Mutating a nanobody against a DUF1257 domain-containing protein

The target was a DUF1257 domain-containing protein from Lactobacillaceae, with this sequence: MTTIASYEEIKKNYNQLVSEKYQLPDILKNDGQILVLDSDPIKITMDLQNGQVQSIQIHSSKDGDHAWDEVFEGFEQGMGWSSMNFYNAYRSAVTEHQTTVGKAHGIQAIHESPTANDLTVTISRI

The starting binder was this nanobody, numbered sequentially along its chain: EVQLVESGGGLVQPGGSLRLSCAASGFTFSSYSMSWVRQAPGKGLEWVSYIFRKGGITNYADSVKGRFTISRDNSKNTLYLQMNSLRAEDTASYYCARAKGGGYGADVWGQGTLVTVSS

All structures and effects on binding were computed, not measured.

The first mutant was Arg53Lys, in the binder's CDR2. The arginine formed salt bridges with the target's Glu70 and Glu73, lay against Glu70 and hydrogen-bonded to the backbone of Leu17. Scored against the target, the mutant showed essentially no change in predicted affinity, and the starting sequence remained the working design. Lysine kept only the salt bridge to Glu70, so a positive charge near that glutamate may have supplied most of what this position contributed.

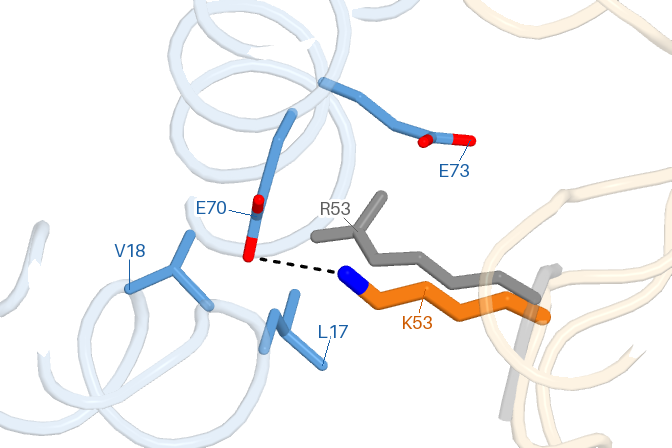
Arg53Lys, with the old side chain in gray, the new one in orange, and target residues Leu17, Val18, Glu70 and Glu73 in blue. Throughout, dashed lines are the polar contacts of just the one model drawn; only those that persist from model to model count as bonds in the text.

Phe52Tyr added a hydroxyl to the neighboring CDR2 ring, which rested on the target's Leu17 and Glu73. According to the structural model, the mutation decreased binding, and it was dropped. The mutant could not be placed reliably on the target, so its contacts were unknown. A polar group may be less welcome than a plain ring beside the leucine.

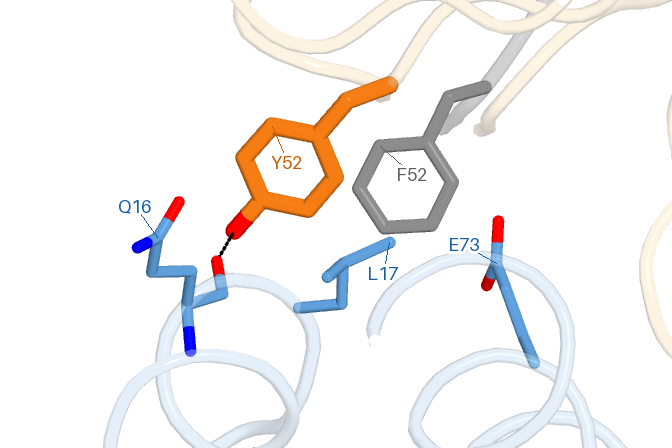
Phe52Tyr, with target residues Gln16, Leu17 and Glu73.

Lys100Ser and Tyr104Phe came together in CDR3. The lysine made a salt bridge with the target's Asp69, and the tyrosine lay against its Ser83, Met84 and Tyr87. Our calculations indicated that the pair disfavored complex formation, and the working design stood. No dependable binding mode emerged, and this mutant could not separate the loss of the charge from the loss of the hydroxyl.

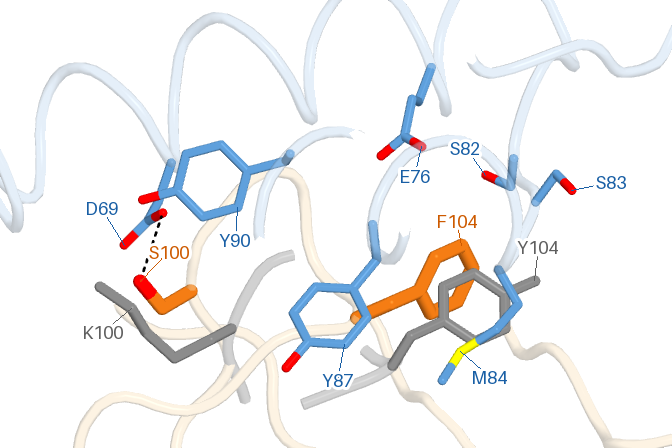
Lys100Ser and Tyr104Phe, with target residues including Asp69, Ser83, Met84 and Tyr87.

Tyr104Ser and Gly105Asp replaced the same tyrosine and the glycine after it, which only grazed the target's Tyr87. The predicted effect on binding was unfavorable, and neither was kept. The position of the binder became uncertain. Serine cannot cover the surface that an aromatic ring does, and aspartate adds charge and restricts the backbone, so either could have been responsible.

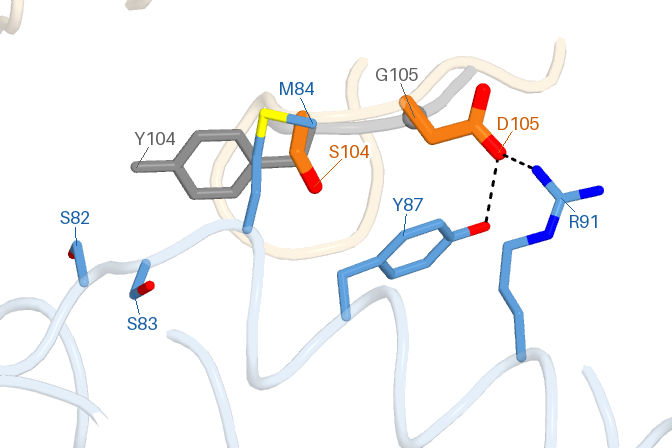
Tyr104Ser and Gly105Asp, with target residues Ser82, Ser83, Met84, Tyr87 and Arg91.

Gly103Gln put a side chain on a CDR3 residue that had no consistent contact with the target. Introducing it was predicted to raise binding greatly, and this mutant became the working design. The glutamine lay against the target's Glu76 and Ser82, with a hydrogen bond to Gln77 and a backbone-mediated one to Glu76. Elsewhere, the binder's Tyr50 now packed against Gln77, its Asn59 hydrogen-bonded to the same residue, and its Lys100 bonded to the backbone of the target's Gly64. A long, neutral amide suits such a polar surface, and it probably both filled an empty site and helped seat the surrounding loops.

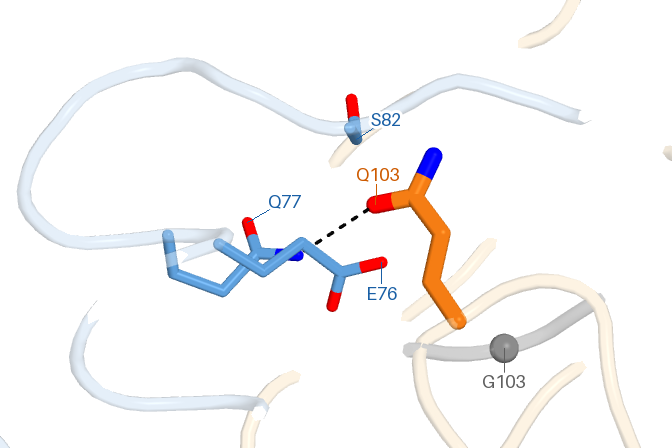
Gly103Gln, with target residues Glu76, Gln77 and Ser82.

Gly101Leu and Tyr104Ile were then made in CDR3. The glycine's backbone hydrogen-bonded to the target's Asp69, while the tyrosine now spanned Ser82, Ser83, Met84 and Tyr87. Predicted binding deteriorated sharply, and both were discarded. No trustworthy complex was obtained. Leucine may have disturbed the loop near Asp69, or branched isoleucine may have been a poor substitute for a flat ring.

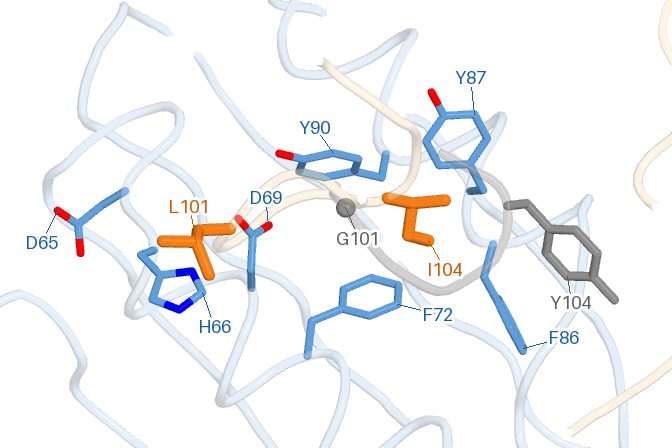
Gly101Leu and Tyr104Ile laid onto the earlier design's pose, with target residues including Asp69, Phe72 and Tyr87.

Tyr32Leu changed a CDR1 ring that sat against the target's His66. Evaluated against the target, the mutant showed a loss in predicted affinity and was set aside. Leucine made no lasting contact, and the backbone hydrogen bond from the binder's Ser31 to His66 disappeared too. The aromatic ring probably offered the histidine a broad face and helped hold this part of CDR1 in place.

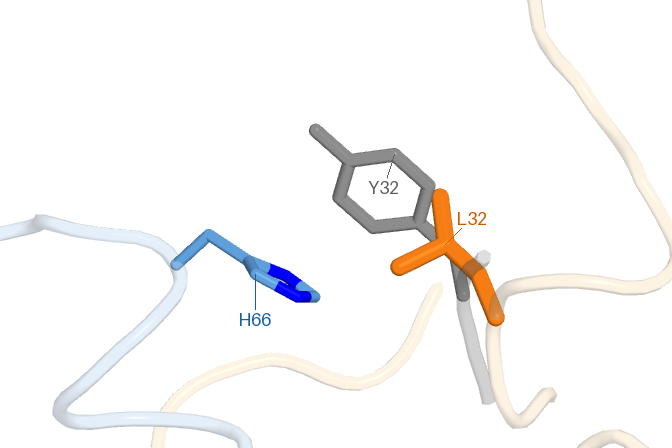
Tyr32Leu, with target residue His66.

Ser31Thr in CDR1 was combined with Tyr50Phe in CDR2. The serine bonded through its backbone to the target's His66, and the tyrosine hydrogen-bonded to Glu73 while packing against Gln77. In the structural model, the pair left binding about the same, so the working design was unchanged. Threonine preserved the backbone bond, and phenylalanine stayed against Gln77 but lost the bond to Glu73. Unless the mutations offset each other, the hydroxyl of Tyr50 contributed little.

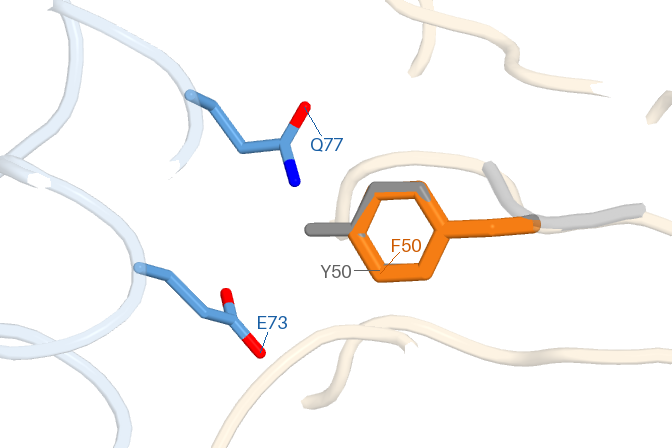
Tyr50Phe, with target residues Glu73 and Gln77.

Ser33Phe and Tyr50Arg replaced CDR1 and CDR2 residues that both hydrogen-bonded to the target's Glu73, the tyrosine also touching Gln77. The calculations indicated that this combination strongly disfavored complex formation, and it was not retained. It gave no reliable docked structure. Arginine might seem a natural partner for a glutamate, but it came at the cost of the ring at 50, and phenylalanine at 33 may have crowded a space suited to serine.

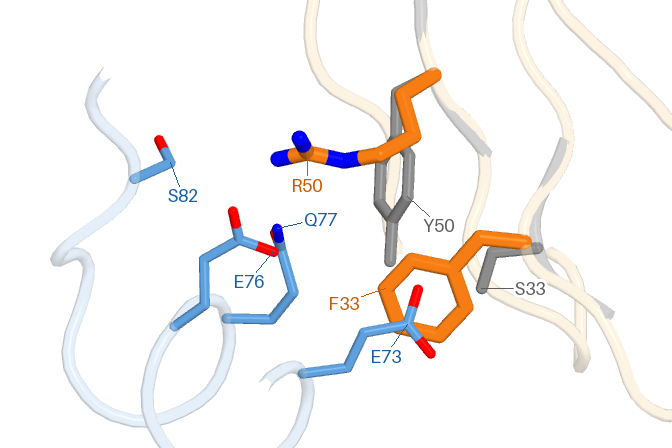
Ser33Phe and Tyr50Arg laid onto the earlier design's pose, with target residues Glu73, Glu76, Gln77 and Ser82.

Tyr50Asn, on its own, put a short amide in place of the ring that contacted the target's Glu73 and Gln77. The computed effect was highly unfavorable, and the tyrosine stayed. The binder no longer settled into a clear orientation. Since phenylalanine had been tolerated here, the likely requirement was aromatic bulk, against Gln77 or supporting the binder's own loops, which hydrogen-bonding ability could not replace.

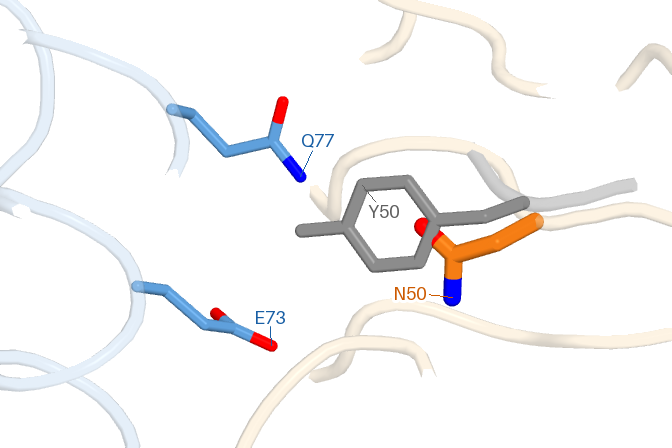
Tyr50Asn, with target residues Glu73 and Gln77.

Phe52Tyr was tried again, now in the Gln103 background and with Ile57Thr. Both original CDR2 residues touched the target's Leu17, and the isoleucine also reached Gln77. Introducing the pair was expected to lower binding, and it was not carried forward. The tyrosine stayed against Leu17 and gained a hydrogen bond to its backbone, but threonine only brushed Leu17 and Gln77. Thinner hydrophobic cover may have outweighed the new bond, although Phe52Tyr had also been unfavorable alone.

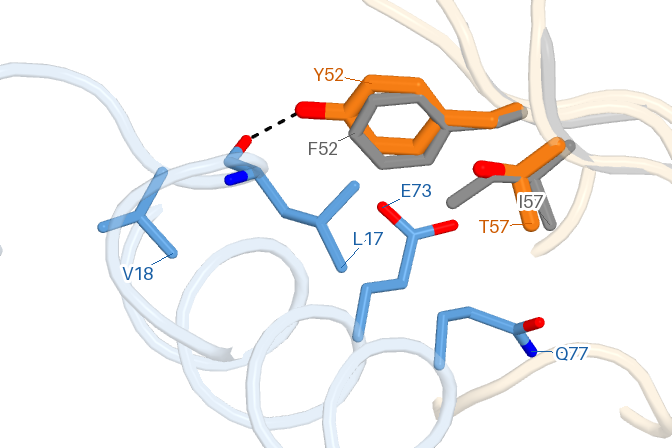
Phe52Tyr and Ile57Thr, with target residues Leu17, Val18, Glu73 and Gln77.

Ser31Tyr and Tyr104Leu altered the CDR1 backbone contact with the target's His66 and the CDR3 ring on its Ser82, Ser83, Met84 and Tyr87. Modelled binding fell steeply, and the working design was kept. There was no credible complex to inspect. Losing the ring at 104 was a plausible cause, as in earlier mutants, but the added bulk at 31 could not be excluded.

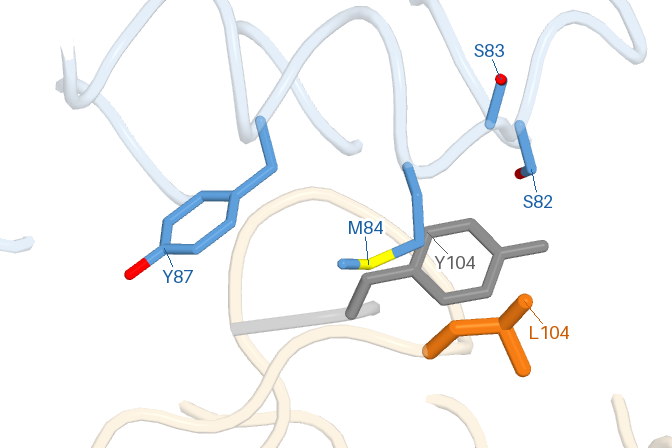
Tyr104Leu, with target residues Ser82, Ser83, Met84 and Tyr87.

Gly102Asn changed a CDR3 glycine that only lightly touched the target's Phe72 and Glu76. Scored against the target, it gave a large loss in predicted affinity and was rejected. The mutant had no well-defined placement. Such light contacts hardly explained the loss; more likely, the loop needed a backbone conformation that favors glycine, or there was no room for a side chain.

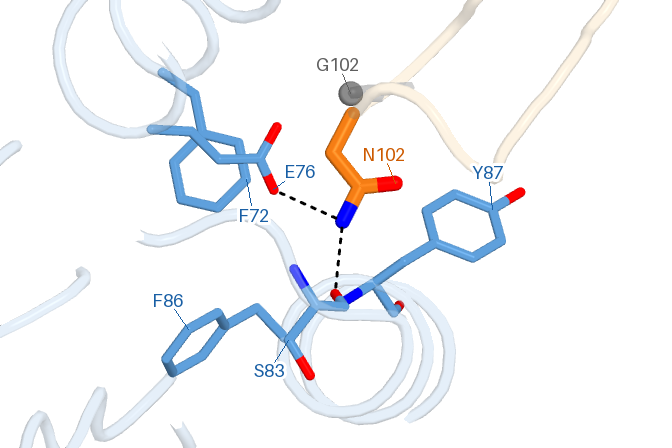
Gly102Asn, with target residues Phe72, Glu76, Ser83, Phe86 and Tyr87.

Ser31Asp in CDR1 was paired with Lys100Ser in CDR3. Ser31 made its backbone bond to the target's His66, while Lys100 formed a salt bridge with Asp69, packed against Asp69 and Gly64, and bonded to the Gly64 backbone. According to the structural model, the pair increased binding, and this mutant became the working design. Asp31 kept the bond to His66, and Ser100 made just a hydrogen bond to Asp69. The contacts did not explain the gain, and neither mutation could be credited alone. The salt bridge was apparently dispensable here, which cast some suspicion on Tyr104Phe in the earlier mutant containing Lys100Ser.

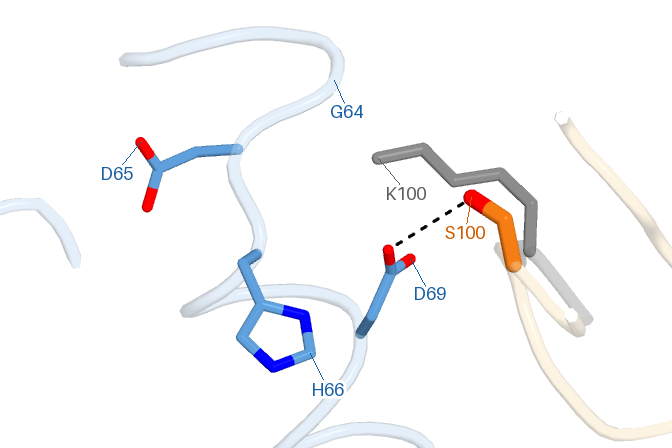
Lys100Ser, with target residues Gly64, Asp65, His66 and Asp69.

Tyr32Arg and Tyr104Trp replaced the CDR1 ring on the target's His66 and the CDR3 ring on its Ser82, Ser83, Met84 and Tyr87. Our calculations indicated that they disfavored complex formation, and both tyrosines were retained. Arginine formed a salt bridge with the target's Asp69 instead of touching His66, and the binder's Asp31 lost its bond to that histidine. Tryptophan still covered Ser83, Met84 and Tyr87, and both it and the binder's Gln103 hydrogen-bonded to Ser82. The resemblance to Tyr32Leu suggested that releasing His66 was the cost, though the tryptophan was not tested alone.

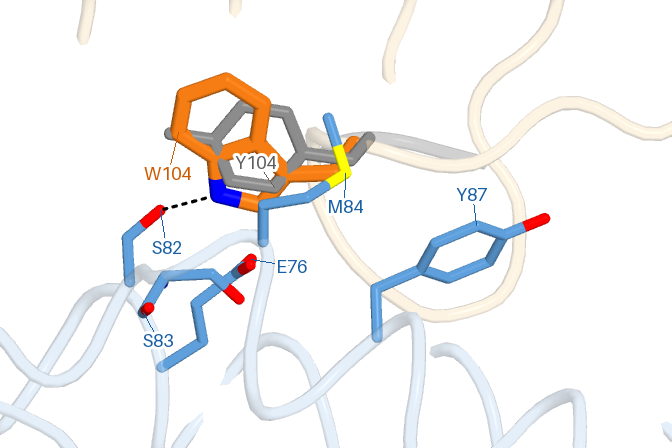
Tyr104Trp, with target residues Glu76, Ser82, Ser83, Met84 and Tyr87.

Ser33Ile and Gly105Ala enlarged the CDR1 serine bonded to the target's Glu73 and the CDR3 glycine at the edge of its Tyr87. The prediction was strongly unfavorable, and neither was adopted. The binder could not be positioned with any certainty. As with Ser33Phe, a bulky nonpolar group may have crowded the glutamate and deprived it of a partner, but alanine could also have strained CDR3.

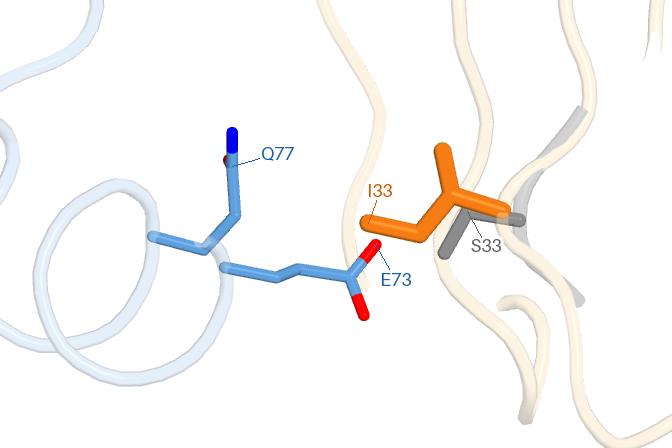
Ser33Ile laid onto the earlier design's pose, with target residues Glu73 and Gln77.

Arg53Leu and Gly101Arg changed the CDR2 arginine that engaged the target's Leu17, Glu70 and Glu73, and the CDR3 glycine whose backbone bonded to Asp69. Introducing them was predicted to lower binding greatly, and the working design stood. Leucine merely rested against Glu70. Arg101 kept the backbone bond, packed against the target's Tyr87 and Tyr90, and hydrogen-bonded to Tyr90, while the binder's Gln103 gained a bond to Ser82. However, the binder's Tyr104 lost contact with Tyr87 and its Asp31 lost the bond to His66. Removing the charge at 53, which lysine had preserved, and displacing the ring at 104 were both plausible causes.

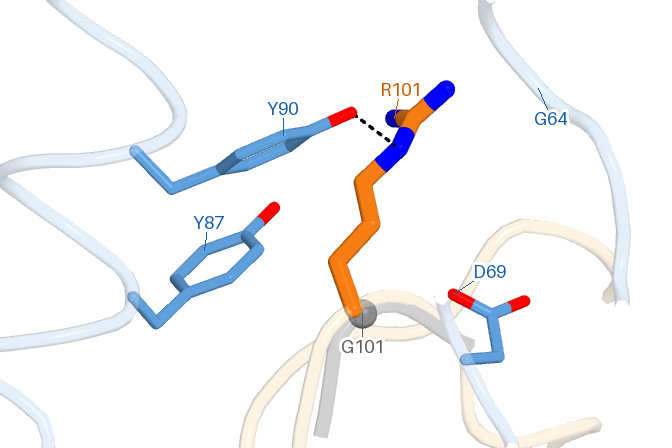
Gly101Arg, with target residues Gly64, Asp69, Tyr87 and Tyr90.

Gly102Phe and Tyr104Met replaced the CDR3 glycine skimming the target's Phe72 and Glu76 and the ring spanning its Ser82, Ser83, Met84 and Tyr87. Computed binding deteriorated severely, and the mutant was discarded. No convincing bound structure was found. Given the result with Gly102Asn, the phenylalanine may have been enough to cause this, leaving the effect of methionine unresolved.

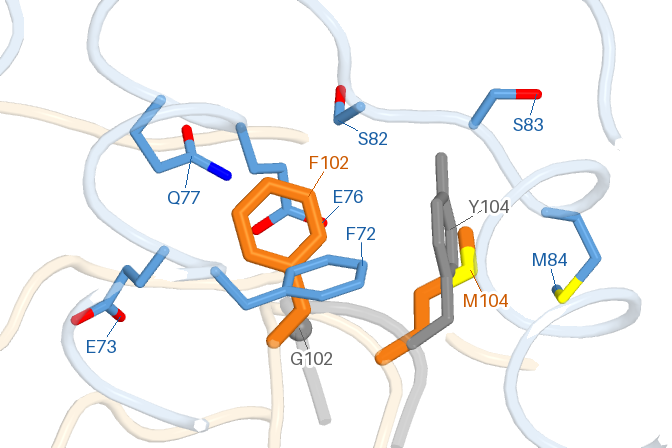
Gly102Phe and Tyr104Met laid onto the earlier design's pose, with target residues including Phe72, Glu76, Ser83 and Met84.

The best design overall carried Ser31Asp, Lys100Ser and Gly103Gln. Its interface was modelled with confidence, and it was predicted to bind far better than the starting nanobody.

Its sequence was: EVQLVESGGGLVQPGGSLRLSCAASGFTFSDYSMSWVRQAPGKGLEWVSYIFRKGGITNYADSVKGRFTISRDNSKNTLYLQMNSLRAEDTASYYCARASGGQYGADVWGQGTLVTVSS

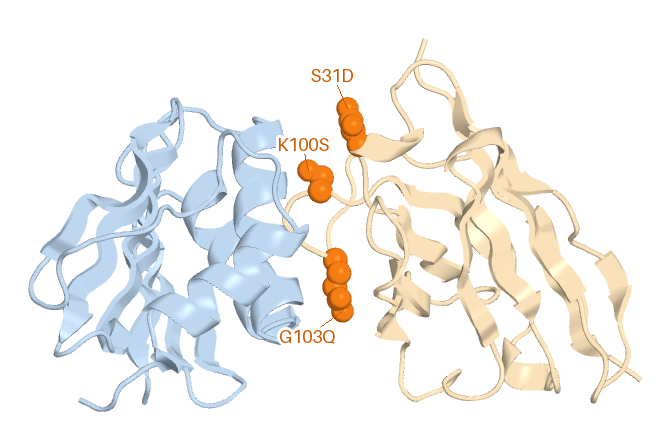
The final complex, with the target in pale blue, the binder in pale orange and the side chains that differ from the start as orange spheres.

Taken together, the predictions favored a binder that met the target's acidic helical surface, from Asp69 to Gln77, with well-placed polar groups and flanked them with rings. The clearest gain came from glutamine at binder position 103, against the target's Glu76, Gln77 and Ser82. They also favored aromatic side chains at 32 for the target's His66 and at 50 for its Gln77, nonpolar Phe52 and Ile57 over its Leu17, and arginine or lysine at 53 for its Glu70. Aspartate at 31 and serine at 100 were favored as a pair. Small, polar Ser33 beside the target's Glu73 and Tyr104 over its Ser82 to Tyr87 patch looked worth keeping, although both were only changed alongside other residues.

The predictions argued against removing those rings, adding a hydroxyl at 52 or putting a side chain on the binder's Gly102, and, less directly, against enlarging its Gly101 and Gly105. Nor did they reward positive charge simply because the surface was acidic: new salt bridges and hydrogen bonds brought no predicted gain in mutants that also gave up existing packing.